Mutating a nanobody against a Weeksellaceae DUF306 protein

The target is a DUF306 domain-containing protein from Weeksellaceae.

Target sequence: MKKLFYITSIGILAAVSSCTSTANLGNVSKIGTQQPTLSNTRWEVMDNLQTNAKPYISFDPEKGMSGNAGCNKIFSQDIIIQSKQGDFSIKQIGSTRMACPSMDMKIEGNFIKILESADKYVVVKNTLELYKGNMLLMKFQKAN

Starting nanobody, numbered sequentially rather than by an antibody scheme: EVQLVESGGGLVQAGGSLRLSCVASGIEFGNYPMAWYRQPPGNERDWVATIGFFLISYADSVKGRFTVSRDNAKNTLYLQMNSLEPEDTATYYCWDGDHNIWGQGTLVTVSS

Structure prediction before any mutation:
């Protein structure tokens, strides 16, 4: 008469730490969701590439978009910015026509093209992001 | 005429590395955004990385593993892919934002 001891191997279930942020983390998951309004705000390009020019845009509910592309001033009244789904559309951007150094003209051309290409925006804290689909085009820091 | 041709794809084991190239002809690379996209088998084309005048950005799924760069002297865009995972299996496409032109793609297969 011998008692059979069953050794039950209790495997330690390692709790899977889902620290996998769904780390579409950044702000891509916020594309197409409700956003803060841009009315009466001013935004300077976040330039981590150490460029010397710092373009900016401002939004006025009556006058539309205005700003500076690094040398020339820019403006448009053909804007649609809707916070409900973060819709962003600026068309027919005009500029002053000062003769600027070639690098400033390249900065201006890129800035205007990106502004006209964007279709969505996301605001997180003091950062504005412009998107075309899921592609991040440009980031801005809120200015006073 | 502007053409973009990707190369450097192939079969690689998980954890491995590949470097993709995209050579342009008929233009010089300017300061306008260029991007890498990928299309996994049976899925839509997804954005991977952008290099532009104001920023370099990555999809969250590749951040820290992939690096986009340009060599203006060679008129070539690169994608360095490290720590490859089977989920990175896709046809990779180069996109020129200035002309809205795509290359024909290069296949990357990551085996486990």
């Amino acid at each position: 008469m011998k008692k059979l001891f069953y050794i039950t191997s209790i495997g330690i279930l390692a709790a899977v730490s889902s620290c996998t942020s769904t780390a579409n983390l950044g702000n891509v998951s916020k594309i197409g969701t409700q956003q803060p309004t841009l009315s009466n705000t001013r935004w300077e390009v976040m330039d981590n590439l150490q460029t010397n020019a710092k373009p900016y845009i401002s939004f006025d509910p009556e006058k539309g978009m205005s700003g500076n592309a690094g040398c020339n001033k820019i403006f448009s009244q053909d804007i649609i910015i809707q916070s409900k789904q973060g819709d962003f559309s600026i068309k027919q951007i005009g500029s002053t026509r000062m003769a600027c150094p070639s690098m400033d003209m390249k900065i201006e051309g890129n800035f205007i093209k990106i502004l006209e290409s964007a279709d969505k925006y996301v605001v997180v804290k003091n950062t504005l992001e412009l998107y075309k689909g899921n592609m991040l085009l440009m980031k801005f820091q809120k200015a006073n | 005429e502007v053409q973009l041709v990707e190369s450097g794809g192939g079969l690689v084991q998980a954890g491995g590395s590949l470097r993709l190239s995209c050579v342009a002809s008929g233009i010089e690379f300017g300061n306008y955004p260029m991007a890498w996209y990928r299309q996994p088998p049976g899925n839509e084309r997804d954005w991977v990385a952008t290099i532009g005048f104001f920023l370099i950005s990555y999809a969250d799924s590749v951040k820290g593993r992939f690096t986009v760069s340009r060599d203006n002297a060679k008129n070539t865009l690169y994608l360095q892919m490290n720590s490859l995972e089977p989920e990175d299996t896709a046809t990779y496409y180069c996109w020129d934002g200035d002309h809205n032109i795509w290359g024909q793609g290069t296949l990357v297969t990551v085996s486990s």

All structures and outcomes here are computed, and none rests on a binding measurement.

The first design carries G52N in CDR2, which is predicted to stabilize the complex. The glycine makes no lasting contact, whereas the asparagine lies against the target's I114 and hydrogen bonds to the backbone of its L137. Nearby, the binder's S57 gains a backbone bond to target L136, and its N31 bonds to target N110, though its P33 leaves target I114. A small polar side chain probably helps by tying the loop to the target's strand. This design becomes the incumbent.

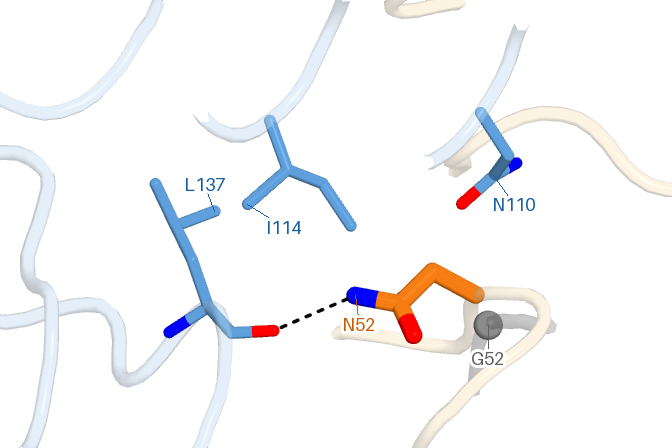
G52N beside target N110, I114 and L137, with the old side chain gray, the new one orange and target residues blue. The close-ups each come from a single predicted structure, whose polar contacts are dashed; a bond that most other predictions lack is treated as absent in the text.

With F54W, also in CDR2, predicted affinity falls. The phenylalanine sits in a largely hydrophobic pocket formed by the target's V45, L49, I107, N110, F111, I114 and M138. Tryptophan keeps most of these partners but loses N110 and reaches out to D47 and P55. The larger ring presumably has to shift to fit, so touching more of the target brings no benefit. F54 stays.

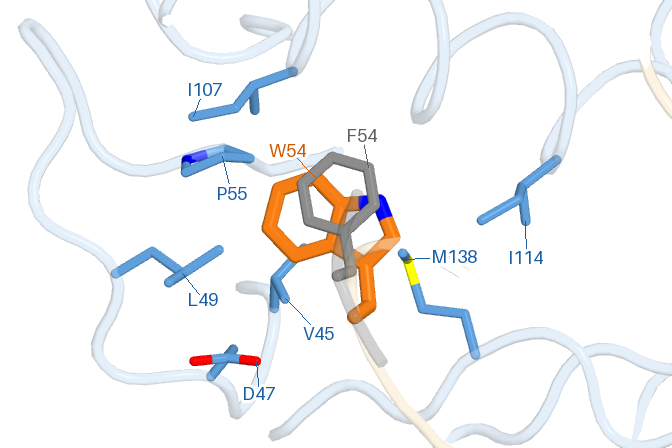
F54W among target V45, D47, L49, P55, I107, I114 and M138.

Next comes N31D in CDR1, and predicted affinity is essentially unchanged. The asparagine has a backbone hydrogen bond to the target's N110, which the aspartate only grazes. That bond seems to count for little, and the incumbent stands.

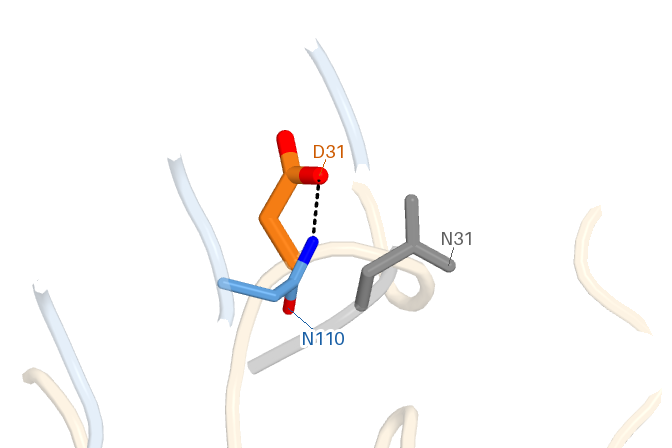
N31D near target N110, with the old binder laid onto the new pose.

P33T, in the same loop, makes the nanobody more likely to bind, by the model. Proline only brushes the target's N110 and I114, while threonine settles against its M135. Threonine also brings a hydroxyl and frees the backbone from the proline ring, either of which might help the loop seat itself. The mutation is carried forward.

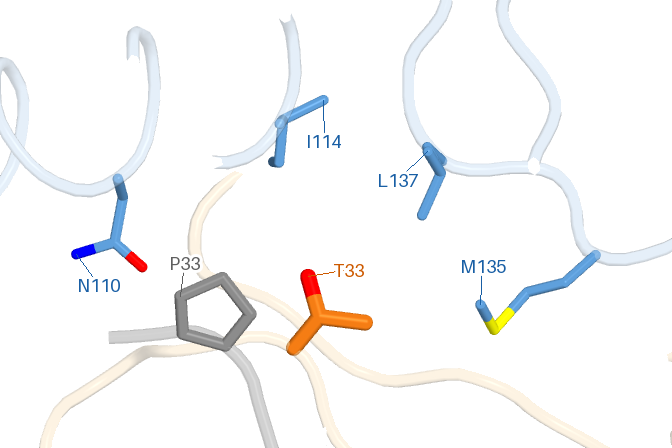
P33T with target N110, I114, M135 and L137.

Pairing Y32R in CDR1 with D98E in CDR3 is predicted to destabilize the complex. The tyrosine rests on the target's N110, and the arginine hardly reaches it. At binder position 98, glutamate preserves the aspartate's salt bridge to target K113. The lost aromatic contact is the more obvious suspect, but the two mutations cannot be separated here, and both are dropped.

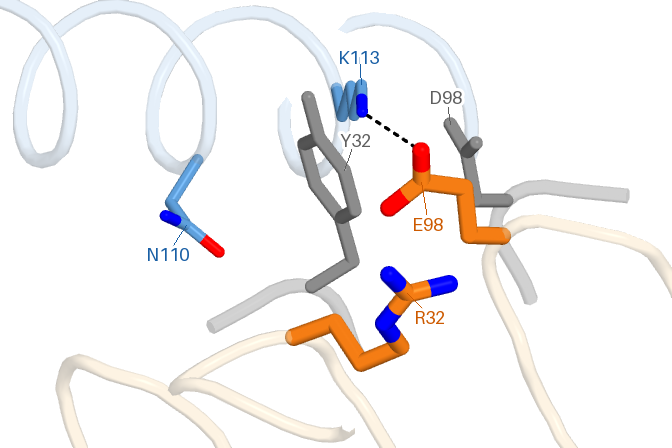
Y32R and D98E beside target N110 and K113.

D98Q on its own leaves the predicted stability about where it was. The salt bridge to the target's K113 disappears, with glutamine making only glancing contact, and the binder's Y32 now leans on that lysine. Either this compensates or the ion pair is worth little, as is common where water competes for the charges. The incumbent keeps D98.

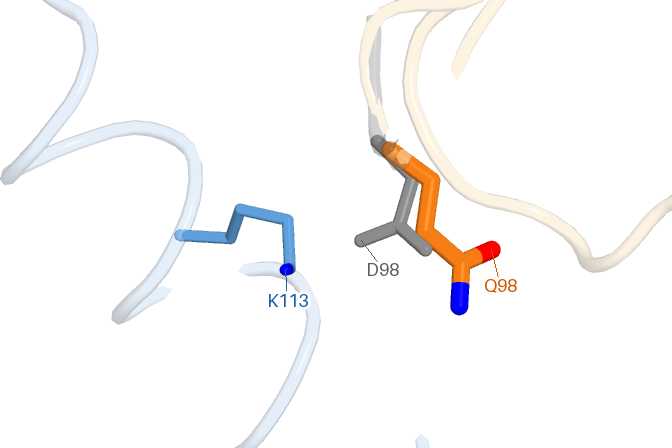
D98Q next to target K113.

The next design combines L55I in CDR2 with G97L in CDR3, and predicted affinity rises. Isoleucine retains the leucine's contacts with the target's L136 and M138 and trades L137 for K139; its branched side chain is generally well suited to lying along a strand. At binder position 97, a glycine that scarcely meets target K113 gives way to a leucine touching target S117 and K132. Either change could account for the gain, and both pass into the new incumbent.

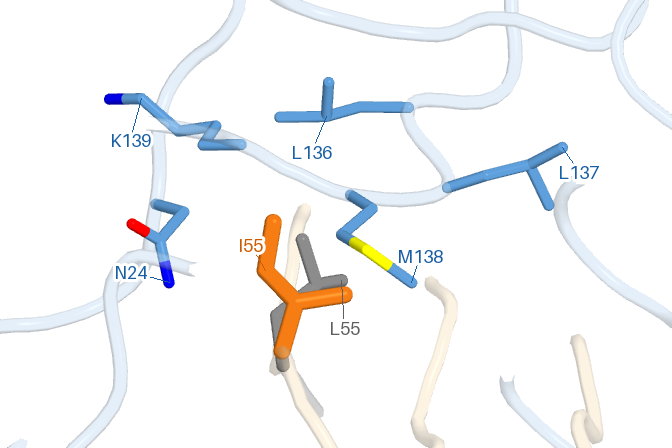
L55I with target N24, L136, L137, M138 and K139.

L97Y is predicted to destabilize the complex severely. The leucine fits against the target's S117 and K132. Tyrosine hydrogen bonds to S117 and touches target M135, but it gives up K132, and the binder's W95 loses that lysine too. The long, rigid ring probably disturbs the CDR3 packing by more than a hydrogen bond can repay. Leucine is retained.

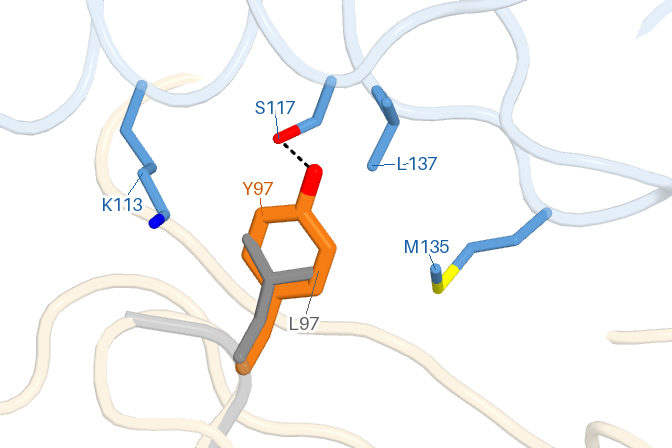
L97Y among target K113, S117, M135 and L137, with the old binder laid onto the new pose.

Back in CDR2, F54L sends predicted affinity sharply down. Of the target pocket that phenylalanine fills, leucine reaches only L49 and M138, losing V45 and the helix face of I107, N110, F111 and I114. The binder's T33 and F53 also lose the hydrogen bonds they make to target N110 in the incumbent, and its N52 leaves target I114. A regained bond from binder N31 to N110 does not rescue the design, which is discarded.

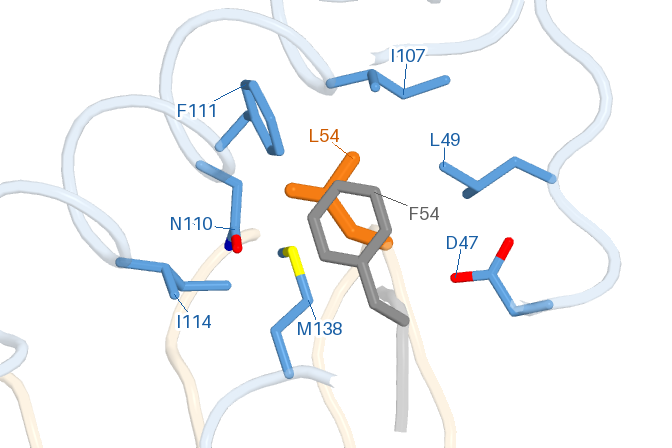
F54L with target D47, L49, I107, N110, F111, I114 and M138.

With F54I, the model finds the nanobody far less likely to bind. Isoleucine touches the target's V45, L49 and M138 but also misses the helix. Again the binder's N52 slips from target I114 and its F53 loses the bond to target N110, and this time the bond from binder S57 to target L136 goes as well. Taken with leucine and tryptophan, this suggests that hydrophobicity is not enough: a phenyl ring has the size and shape to span the pocket and hold its neighbours in place. F54 remains.

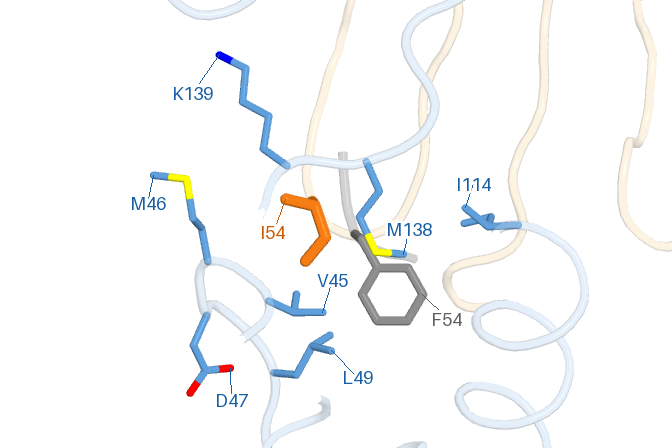
F54I with target V45, D47, L49, I114, M138 and K139.

T33V in CDR1 lowers predicted affinity. In the incumbent, the threonine hydrogen bonds to the target's N110; valine, nearly the same shape but with a methyl for the hydroxyl, lies against target I114 instead. Since proline also lacks that group and also does worse, the hydroxyl is probably what matters. Threonine is kept.

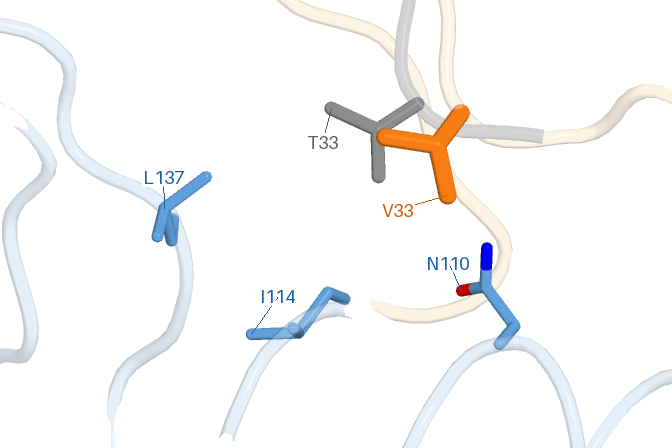
T33V beside target N110, I114 and L137.

Y58K, at the end of CDR2, is predicted to make the complex more stable. Tyrosine touches only A23, in a loop near the target's N-terminus. Lysine contacts both A23 and L25 there, and its backbone hydrogen bonds with that of target N24. The binder's I56 gains a backbone bond to N24 too, and its S57 closes against the same residue. No salt bridge appears, so the likely advantage is a slimmer, more flexible side chain that lets the two backbones pair. This design takes over as the incumbent.

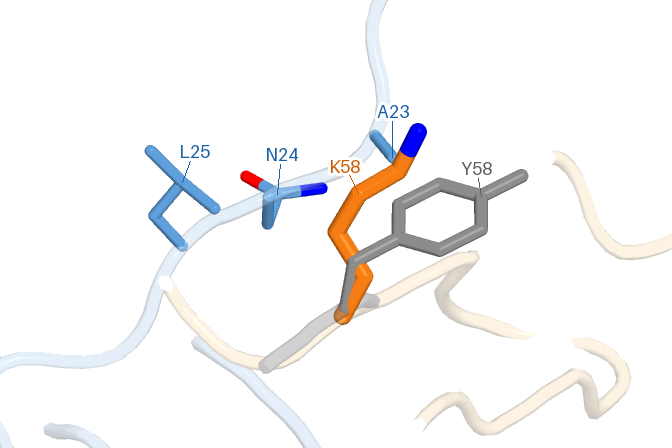
Y58K with target A23, N24 and L25.

N31D, tried again on this background, has no appreciable predicted effect. Both asparagine and aspartate merely skim the target's N110, as expected for a peripheral position. The mutation is not adopted.

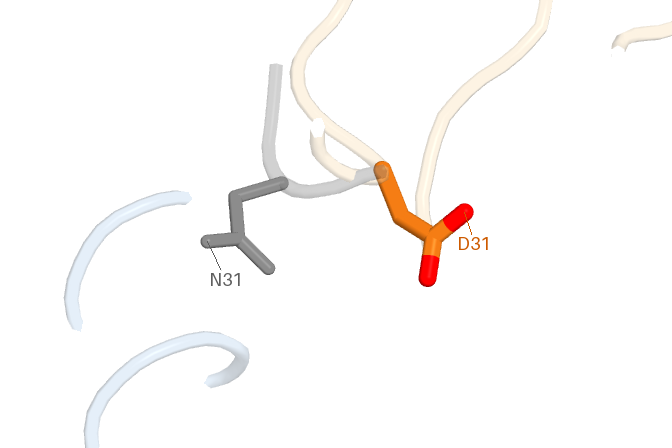
N31D with the old binder laid onto the new pose and no target residue close enough to be drawn.

With F29L in CDR1 and D98Q in CDR3 together, the nanobody is about as likely to bind as before, by the model. Neither residue at binder position 29 engages the target steadily, and glutamine at 98 lies against target K113 just as the aspartate now does. The binder's N52 and I56 lose contact with target I114 and A23, respectively, at no evident net cost. The incumbent is unchanged.

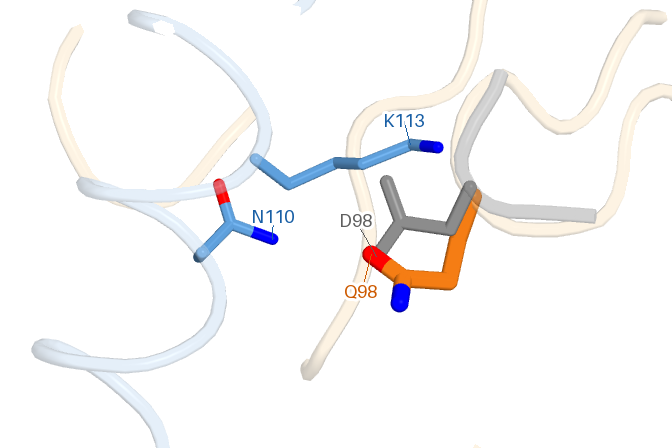
D98Q near target N110 and K113.

For S57A in CDR2, predicted affinity holds level. Alanine keeps the serine's contacts with the target's N24 and L136 but cannot make its hydrogen bond to the L136 backbone. The binder's T50 forms such a bond instead, and its framework residues A35 and Y37 meet target M135, while its L97 leaves target K113. These exchanges appear to cancel, and serine stays.

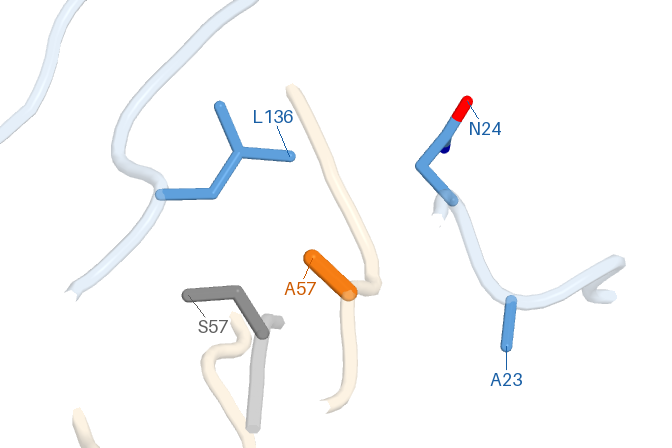
S57A with target A23, N24 and L136.

The best design overall is therefore the one reached with Y58K, carrying P33T, G52N, L55I, Y58K and G97L. Its predicted affinity is far above that of the starting nanobody, and its interface is modelled with confidence.

Final sequence: EVQLVESGGGLVQAGGSLRLSCVASGIEFGNYTMAWYRQPPGNERDWVATINFFIISKADSVKGRFTVSRDNAKNTLYLQMNSLEPEDTATYYCWDLDHNIWGQGTLVTVSS

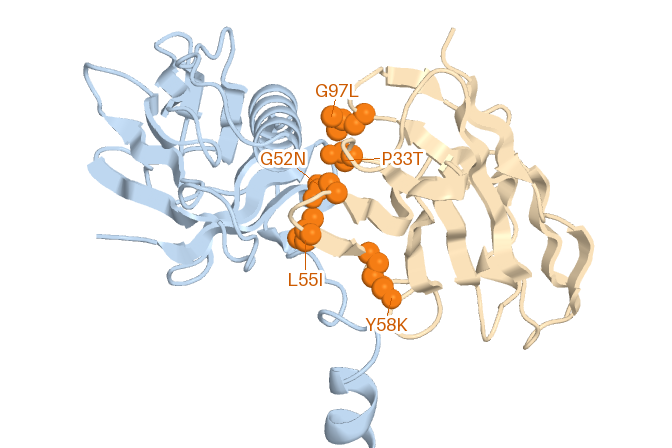
The whole final complex, with the target pale blue, the binder pale orange and the side chains that differ from the start as orange spheres.

The predictions favor an interface built around CDR2. Binder position 54 needs phenylalanine to fill the pocket between the target's I107 to I114 helix face and its V45, L49 and M138, with binder F53 alongside on the helix. Around this anchor, the model prefers small polar side chains with definite partners: asparagine at 52 for the backbone of target L137, and threonine at 33 for target N110. Lysine at 58 does better than tyrosine, apparently by letting the binder's backbone pair with target N24. Isoleucine at 55 and leucine at 97 are favored as a pair, and the binder's W47, T50 and W95 cover target M135.

There is latitude at binder positions 29, 31 and 57, and no predicted need for a charge at 98 opposite target K113. The changes to avoid are tryptophan and especially leucine or isoleucine at 54, tyrosine at 97, loss of the hydroxyl at 33, and the combination of Y32R with D98E.